Fitting a nanobody to a pentatricopeptide repeat protein

How does one binder satisfy a surface that is charged in one part and greasy in another? Our target, a pentatricopeptide repeat-containing protein from Brassicaceae, presents a largely helical site where an arginine and several glutamates lie beside aromatic and aliphatic side chains. Covering nonpolar groups pays, but charges stripped of water need new partners. The structures and effects we discuss are computed predictions, and real binding may differ.

Here is the target: MVDGWCKEGEIELAMSCVARMYEDEKDPDVVTYTSLIHGLCASGRPSEVISRWNKMKGRGCCPNEITFMALIQGLCKCGWTSEALVYFREMEEKEMEPDSGVYVSLVSSFC

And here is the starting nanobody: QVQLVESGGGLVQPGRSLRLSCAASGYILRHRSSAWYRQAPGKQRELVASILRIGLPLYADSVKGRFTISRDNGKNTVYLQMNSLKPEDTAVYYCNVGSPEYWGQGTQVTVSS

Structure prediction before any mutation:
């Protein structure tokens, strides 16, 4: 169901839902943020991903390992490898363990 | 508390080699990624190489095949071996670790005839 949101038109609907939740003083859960990050990266919109990430953290939502991996892999796919490394280091400092897909993405992005 | 001390820079002719060192204190390198960045006059600071905590090295396209990043966990030091140096490698080289990041004070590398 959440992967169906990742298409461009459904991404705009998801962003509208998140905006409405903020207006209602509610925070989206981590699953919702992860799906939004995945969709925006797949749509080639990495700057919006970073903006949304900063907003999520500014509202106190704590990304989990899946959220970090989605961000890093998505930025690598968009060619934003230096930014992906910034978040990879944050993941390390939080004692989170990346899976092999993150390492493959980082290697592929630099090759 | 965290200190990064870069060394090994200097003035060299094109085609020569230099080895940069970054000795860390207050931060244990074996469990974290380390990186070398450089900044040439009038340019943005750019990533040169990174070594991930599992030992996997990553390189910018401009230095692949010429530079090698490595880490000596016993000395808590990360190195950058720079071979076949070119004038465009001229920059201040910085060691970088952490999030939020810590930076060394930099070491100048000048490649000139």
């Amino acid at each position: 169901m959440v992967d169906g949101w990742c298409k461009e038109g459904e991404i705009e609907l998801a962003m509208s839902c998140v905006a409405r939740m903020y207006e209602d003083e509610k925070d989206p859960d981590v699953v919702t943020y992860t799906s939004l990050i995945h969709g925006l990266c797949a749509s080639g919109r990495p700057s919006e991903v970073i903006s949304r990430w900063n907003k999520m953290k500014g509202r106190g939502c704590c990304p989990n390992e899946i959220t970090f991996m989605a961000l890093i892999q998505g930025l690598c796919k968009c060619g934003w490898t230096s930014e992906a490394l910034v978040y990879f280091r944050e993941m390390e400092e939080k004692e989170m363990e990346p899976d092999s897909g993150v390492y493959v993405s980082l290697v592929s992005s630099f090759c | 508390q965290v200190q990064l001390v870069e060394s090994g820079g200097g003035l060299v002719q094109p085609g020569r080699s230099l080895r940069l060192s970054c000795a860390a204190s207050g931060y244990i390198l074996r469990h974290r990624s380390s990186a070398w960045y450089r900044q040439a006059p009038g340019k943005q600071r750019e990533l040169v190489a990174s070594i991930l905590r599992i030992g996997l090295p990553l390189y910018a396209d401009s230095v692949k095949g010429r530079f090698t990043i490595s880490r000596d966990n016993g000395k808590n030091t990360v190195y950058l071996q720079m071979n076949s140096l070119k004038p465009e490698d001229t920059a201040v080289y910085y060691c970088n670790v952490g999030s939020p990041e810590y930076w060394g004070q930099g070491t100048q590398v000048t490649v000139s005839s």

Numbering runs sequentially along each chain, not by an antibody scheme. At the outset, the binder's CDR1 and CDR3 loops meet the target's Arg89, Glu90, Glu92 and Glu93, while CDR2 covers the target's Phe88, Tyr103, Val107 and Phe110. Every mutation is in the binder, and each round is built on, and compared with, the current lead.

Round one is Tyr27Arg + Ser99Ala. Tyr27, in CDR1, hydrogen-bonds to target Glu93, and Ser99, in CDR3, rests against target Arg89, Glu90 and Glu93. The predicted effect on affinity is beneficial, and this becomes the current lead. Arg27 finds no lasting partner and Ala99 keeps only target Arg89. Binder Ser33 gains hydrogen bonds to that arginine, though some contacts with target Glu92, Glu97 and Val107 go. Better engagement of the arginine may explain the gain, but we cannot credit either mutation alone.

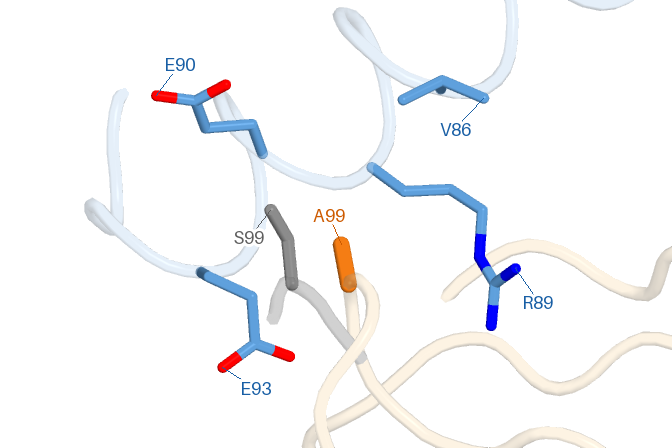
Ser99Ala near target Arg89, Glu90 and Glu93, with the old side chain gray, the new one orange and target residues blue. Only one of the repeated predictions is pictured each time, with dashes for its possible hydrogen bonds; only those that persist from model to model count as bonds in the text.

Round two is Leu58Phe + Tyr59Leu, in CDR2. Leu58 sits against target Leu106, Val107 and Phe110, and Tyr59 grazes that phenylalanine. Against the target, the pair is predicted to make a far worse binder. No reliable pose emerges; perhaps a rigid ring cannot fit where leucine does.

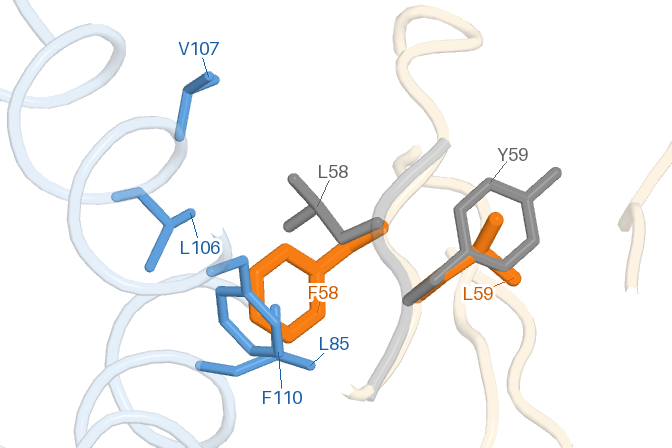
Leu58Phe + Tyr59Leu, laid onto the earlier pose, near target Leu106, Val107 and Phe110.

Round three is Ser34Glu + Pro100Leu. Ser34, in CDR1, just reaches target Arg89, while Pro100, in CDR3, has no consistent contact. Owing to these mutations, the modelled complex strengthens, and both carry forward. Leu100 now lies against target Val86, plausibly burying more nonpolar surface. Glu34 still only brushes the arginine, so any attraction seems loose. Elsewhere, binder Arg53 gains a salt bridge to target Glu95 and binder Ala99 meets target Glu90, while binder Ser33 loses a hydrogen bond to target Glu92.

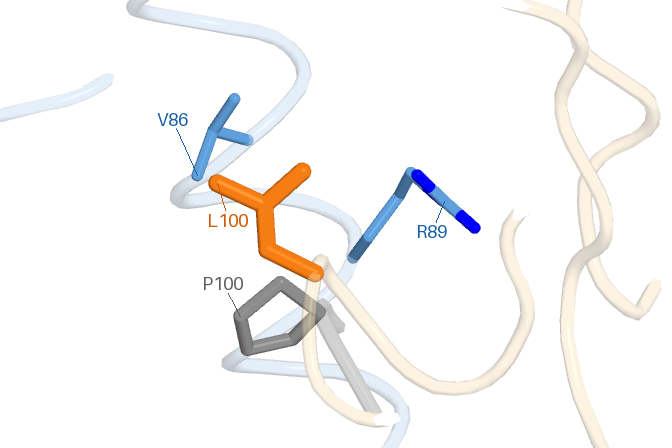
Pro100Leu beside target Val86 and Arg89.

Round four is Ala99Ser + Leu100Pro. Ala99 touches target Arg89 and Glu90, and Leu100 covers target Val86. The expected effect on affinity is strongly detrimental. The binder can no longer be placed with confidence. Losing leucine's nonpolar contact is a likely cause, though the serine arrives with that change.

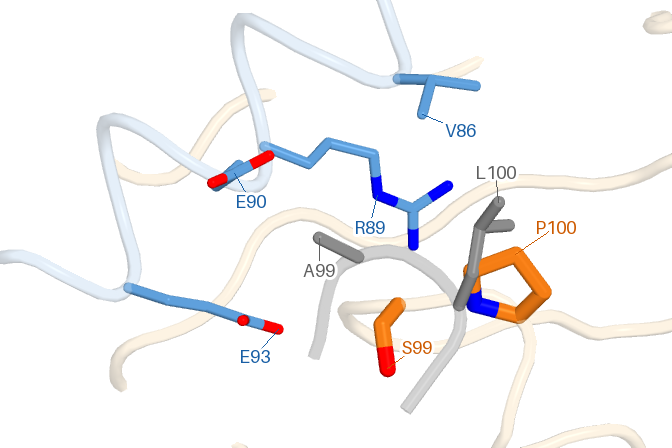
Ala99Ser + Leu100Pro near target Val86, Arg89 and Glu90.

Round five is Arg27Tyr + Leu29Val + Ile54Val + Ala99Ser. The first two positions, in CDR1, have no stable contacts. Ile54, in CDR2, leans on target Tyr103, and Ala99 on target Arg89 and Glu90. The set makes for a better predicted binder and becomes the current lead.

Tyr27 and Val29 remain unengaged, and Val54 keeps target Tyr103. Ser99 still touches target Arg89 and hydrogen-bonds to the backbone of target Val86, which alanine's side chain cannot do. Binder Arg32 gains contacts with target Glu92 and a salt bridge to target Glu95, while binder Ser33 and Arg53 give up some contacts. The new polar bonds may account for the gain. Notice that round one is now undone, and that serine's return here points toward Leu100Pro as the trouble in round four.

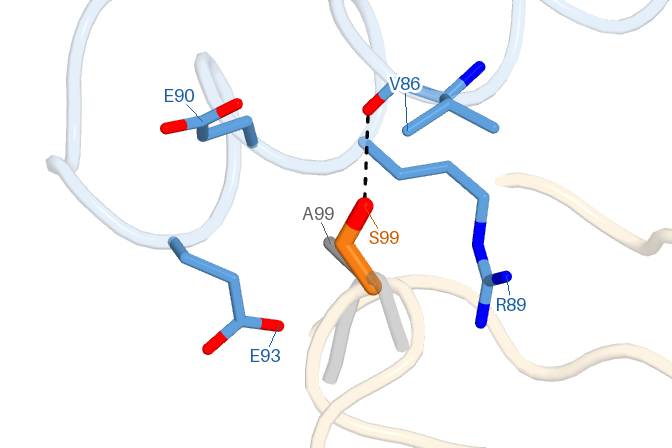
Ala99Ser among target Val86, Arg89, Glu90 and Glu93.

Round six is Ser33Gln + Ser99Gln. Ser33, in CDR1, hydrogen-bonds to target Arg89 and Glu92, and Ser99 to the target backbone at Val86. With these mutations, the computed complex weakens greatly and has no dependable pose. Glutamine is polar too, but probably too long to reproduce serine's close bonds.

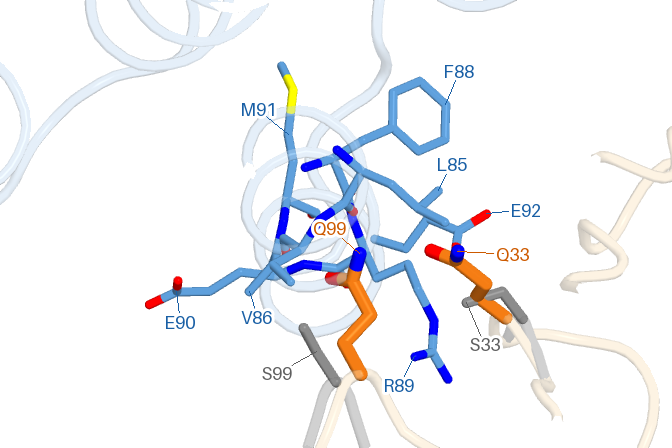
Ser33Gln + Ser99Gln, laid onto the earlier pose, near target Val86, Arg89 and Glu92.

Round seven is Ser50Asp + Leu100Met. Ser50, in CDR2, lightly touches target Leu85 and Arg89, and Leu100 covers target Val86. The predicted effect on affinity is severely detrimental, leaving the contacts uncertain. Aspartate might lose water without pairing with the arginine, or flexible methionine might cover the valine less well.

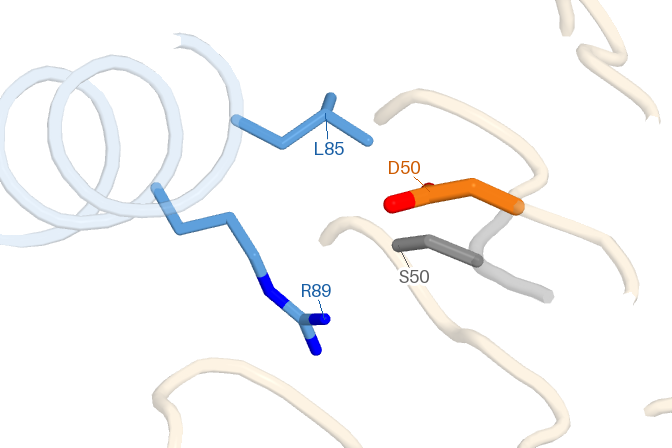
Ser50Asp beside target Leu85 and Arg89.

Round eight is Ser33Glu + Ser50Asn + Gly98Glu + Leu100Tyr. Both serines border target Arg89, Gly98 in CDR3 skims target Arg89 and Glu93, and Leu100 meets target Val86. Against the target, we expect a much worse binder. No convincing arrangement appears, possibly because the added acids repel the target's glutamates and every replacement adds bulk.

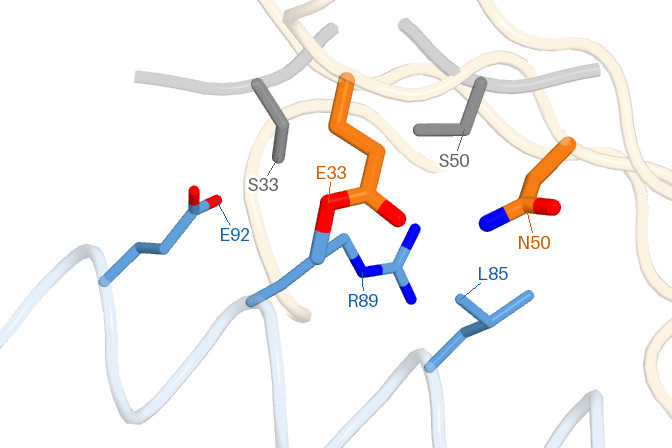
Ser33Glu + Ser50Asn near target Leu85, Arg89 and Glu92.

Round nine is Ser33Trp + Leu56Ile + Leu58Trp + Asn96Tyr. Ser33 and CDR3's Asn96 hydrogen-bond to target Arg89, while the CDR2 leucines cover target Leu106, Val107 and Phe110. Owing to this set, the predicted complex weakens sharply, and its geometry is unresolved. Large rings probably crowd the interface and disrupt the bonds to the arginine.

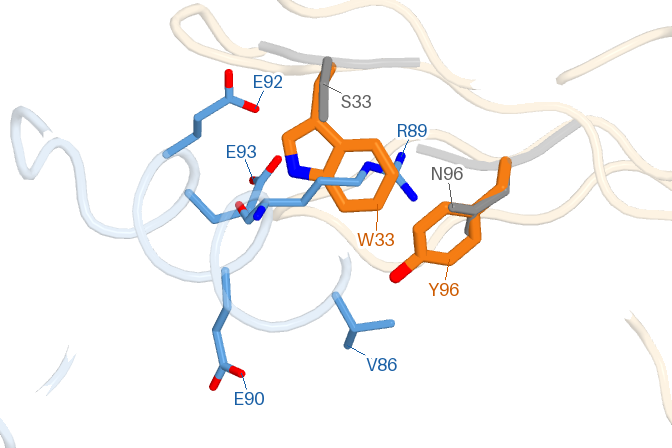
Ser33Trp + Asn96Tyr, laid onto the earlier pose, near target Arg89 and Glu92.

Round ten is Ser33Asn + Gly98Leu. Ser33 bonds to target Arg89 and Glu92, and Gly98 skims target Arg89 and Glu93. The computed effect on affinity is heavily detrimental, with no trustworthy pose. Even asparagine may be too large here, or CDR3 may need glycine's flexibility.

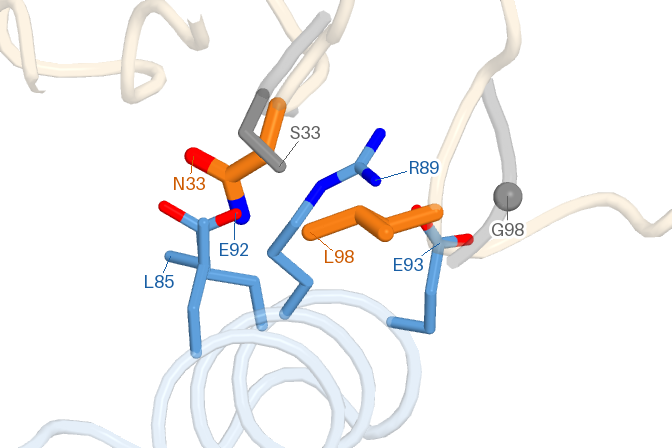
Ser33Asn + Gly98Leu, laid onto the earlier pose, near target Arg89, Glu92 and Glu93.

Round eleven is Ser50Ala + Leu58Pro. Ser50 brushes target Leu85 and Arg89, and Leu58 rests on target Leu106 and Phe110. The pair makes for a far worse predicted binder, with no clear placement. Proline could both shrink the nonpolar contact and distort the backbone, although the lost hydroxyl may matter too.

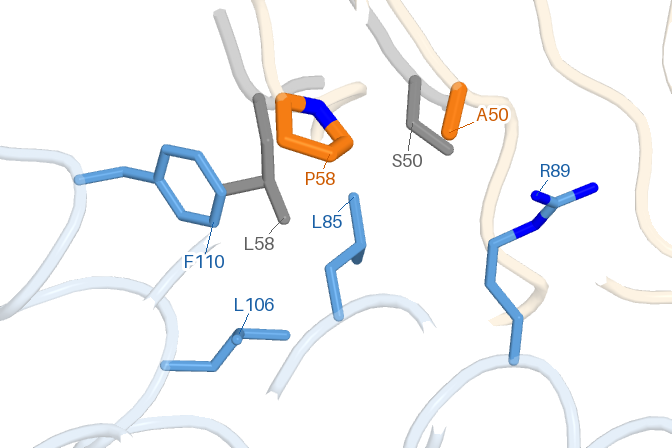
Ser50Ala + Leu58Pro near target Leu85, Arg89, Leu106 and Phe110.

Round twelve is Asn96Phe + Ser99Gly. Asn96 hydrogen-bonds to target Arg89, and Ser99 to the backbone of target Val86. Through these mutations, the modelled complex weakens greatly. The binder adopts a different pose, with Phe96 against target Val30, Val31 and Ile66, and Gly99 just reaching target Asp29. Removing both polar side chains presumably loosens its hold on the original site.

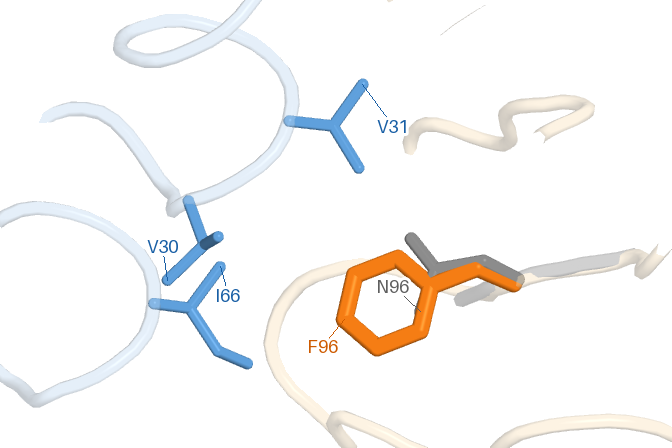
Asn96Phe, with the old binder laid onto the new pose, near target Val30, Val31 and Ile66.

Round thirteen is Ser50Tyr + Leu52Val. Ser50 grazes target Leu85 and Arg89, while Leu52, also in CDR2, nestles against target Phe88 and Tyr103. The expected effect on affinity is strongly detrimental, and the pose is uncertain. Valine may fall short of the aromatic rings, while tyrosine may overfill serine's space.

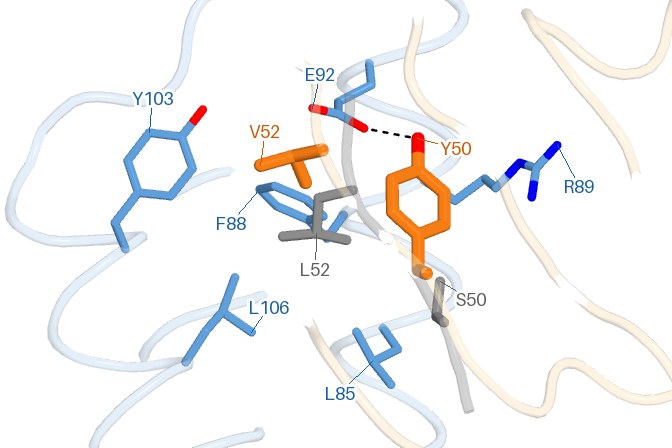
Ser50Tyr + Leu52Val near target Leu85, Phe88, Arg89 and Tyr103.

Round fourteen is Leu52Trp + Arg53Lys. Leu52 contacts those same rings, and the backbone of Arg53 hydrogen-bonds to target Glu92. Against the target, the prediction is a much poorer binder, without a reliable fit. Lysine keeps the charge and could keep a backbone bond, so tryptophan's bulk is the likelier cause.

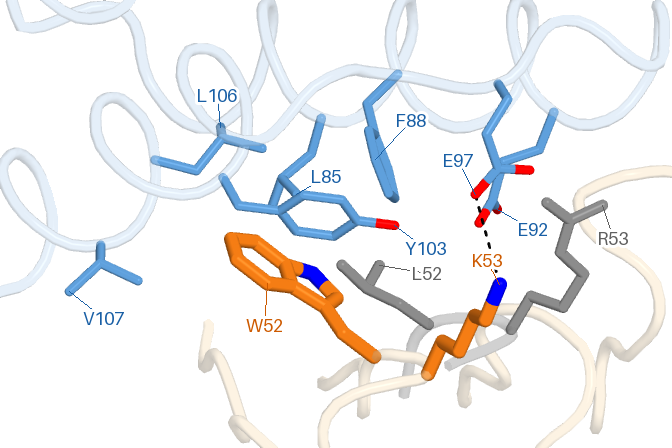
Leu52Trp + Arg53Lys near target Phe88, Glu92 and Tyr103.

Round fifteen is Tyr59Trp + Gly98Gln. Tyr59 makes glancing contact with target Phe110, as Gly98 does with target Arg89 and Glu93. Owing to the pair, the computed complex weakens severely and loses its defined pose. Such faint contacts do not explain the loss, though loop shape might.

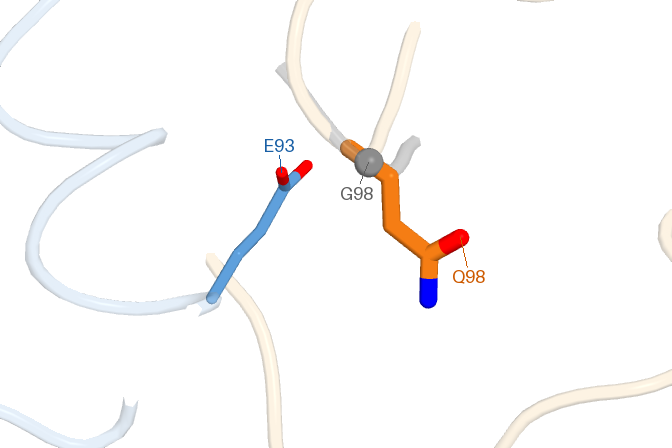
Gly98Gln beside target Glu93.

Round sixteen is Ser50Arg + Ser99His. Both serines border target Arg89, and Ser99 also bonds to target Val86. The predicted effect on affinity is very detrimental, with no credible placement. Both replacements are large, and the new arginine could repel the target's own.

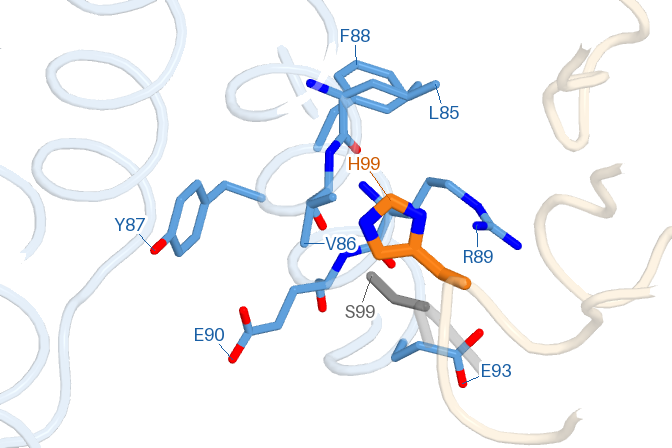
Ser99His, laid onto the earlier pose, near target Val86, Arg89 and Glu90.

Round seventeen is Arg32Trp + Ser33Val. Arg32, in CDR1, forms salt bridges with target Glu93 and Glu95 and bonds to the backbone of target Glu92. Ser33 hydrogen-bonds to target Arg89 and Glu92. The pair makes for a far worse modelled binder. Trp32 holds no lasting contact, and Val33 touches serine's partners but hydrogen-bonds only through its backbone, to target Arg89. Binder Leu56 also leaves target Val107. Nonpolar contact apparently cannot replace charge pairing and a hydroxyl.

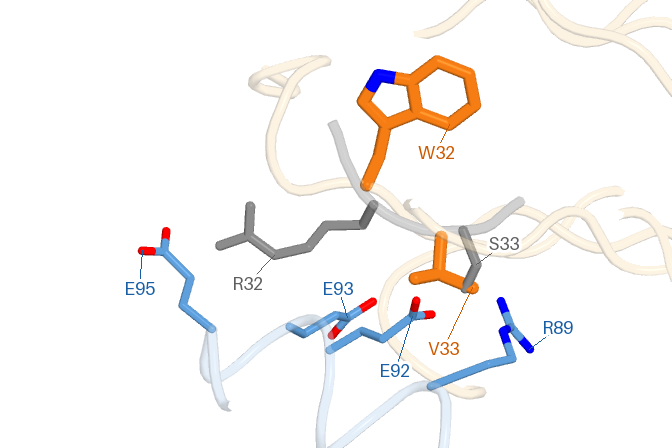
Arg32Trp + Ser33Val near target Arg89, Glu92, Glu93 and Glu95.

Round eighteen is Glu34Asp + Tyr59Ser. Glu34 just reaches target Arg89, and Tyr59 grazes target Phe110. With these mutations, the complex is expected to weaken greatly, and no firm pose remains. The contacts say little about why; a shorter acid might attract the arginine less, or the tyrosine might support the binder's fold.

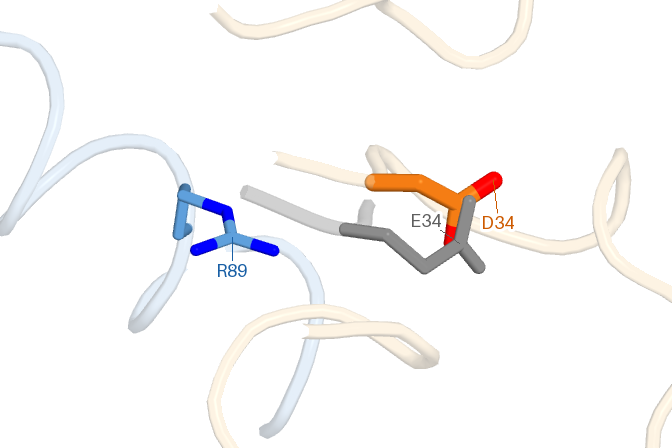
Glu34Asp beside target Arg89.

Round nineteen is Leu56Phe + Tyr59Glu + Gly98Lys + Ser99Asn. Leu56 rests on target Val107, Tyr59 brushes target Phe110, Gly98 skims target Arg89 and Glu93, and Ser99 bonds to target Val86. The computed effect on affinity is strongly detrimental, and the arrangement is unresolved. Crowding in CDR3 would fit earlier rounds, but we cannot separate the mutations.

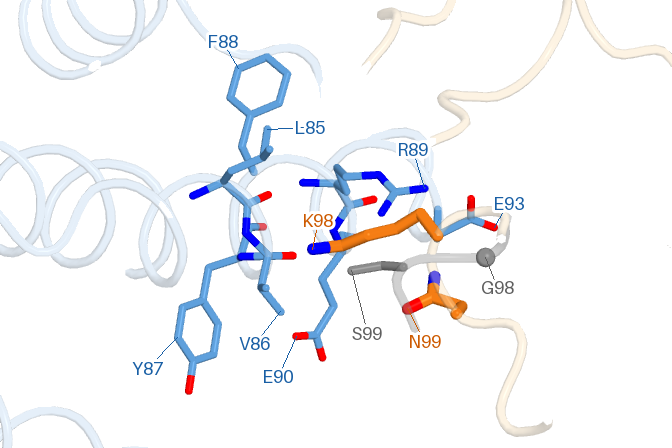
Gly98Lys + Ser99Asn, laid onto the earlier pose, near target Val86, Arg89 and Glu93.

The best design overall comes from round five and differs from the start by Leu29Val + Ser34Glu + Ile54Val + Pro100Leu. It is predicted to bind far better than the start, with moderate confidence in its interface.

Here is its sequence: QVQLVESGGGLVQPGRSLRLSCAASGYIVRHRSEAWYRQAPGKQRELVASILRVGLPLYADSVKGRFTISRDNGKNTVYLQMNSLKPEDTAVYYCNVGSLEYWGQGTQVTVSS

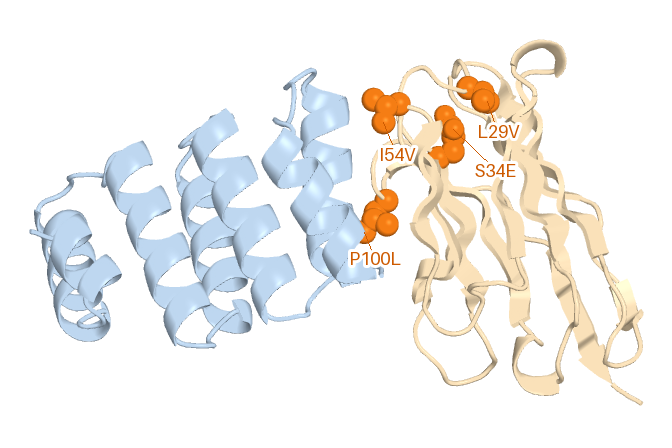
The whole final complex, with the target pale blue, the binder pale orange and side chains that differ from the start as orange spheres.

So what does this target want? On the charged side, the predictions favor binder Arg32 against target Glu93 and Glu95, and compact polar side chains, binder Ser33 and Asn96, around target Arg89, with binder Glu34 nearby. On the nonpolar side, they favor medium-sized aliphatic groups: the binder's framework Leu47 and its Leu52, Val54, Leu56 and Leu58 over the patch around target Phe88, Tyr103 and Phe110, plus binder Leu100 on target Val86.

They also favor keeping the binder small at Ser50, Gly98 and position 99, where serine and alanine both appear in leads. They disfavor bulky rings in place of the leucines, proline at binder positions 58 and 100, and crowding or removing the partners of target Arg89. Because every round combines mutations, these preferences are firmer as a pattern than at any single position.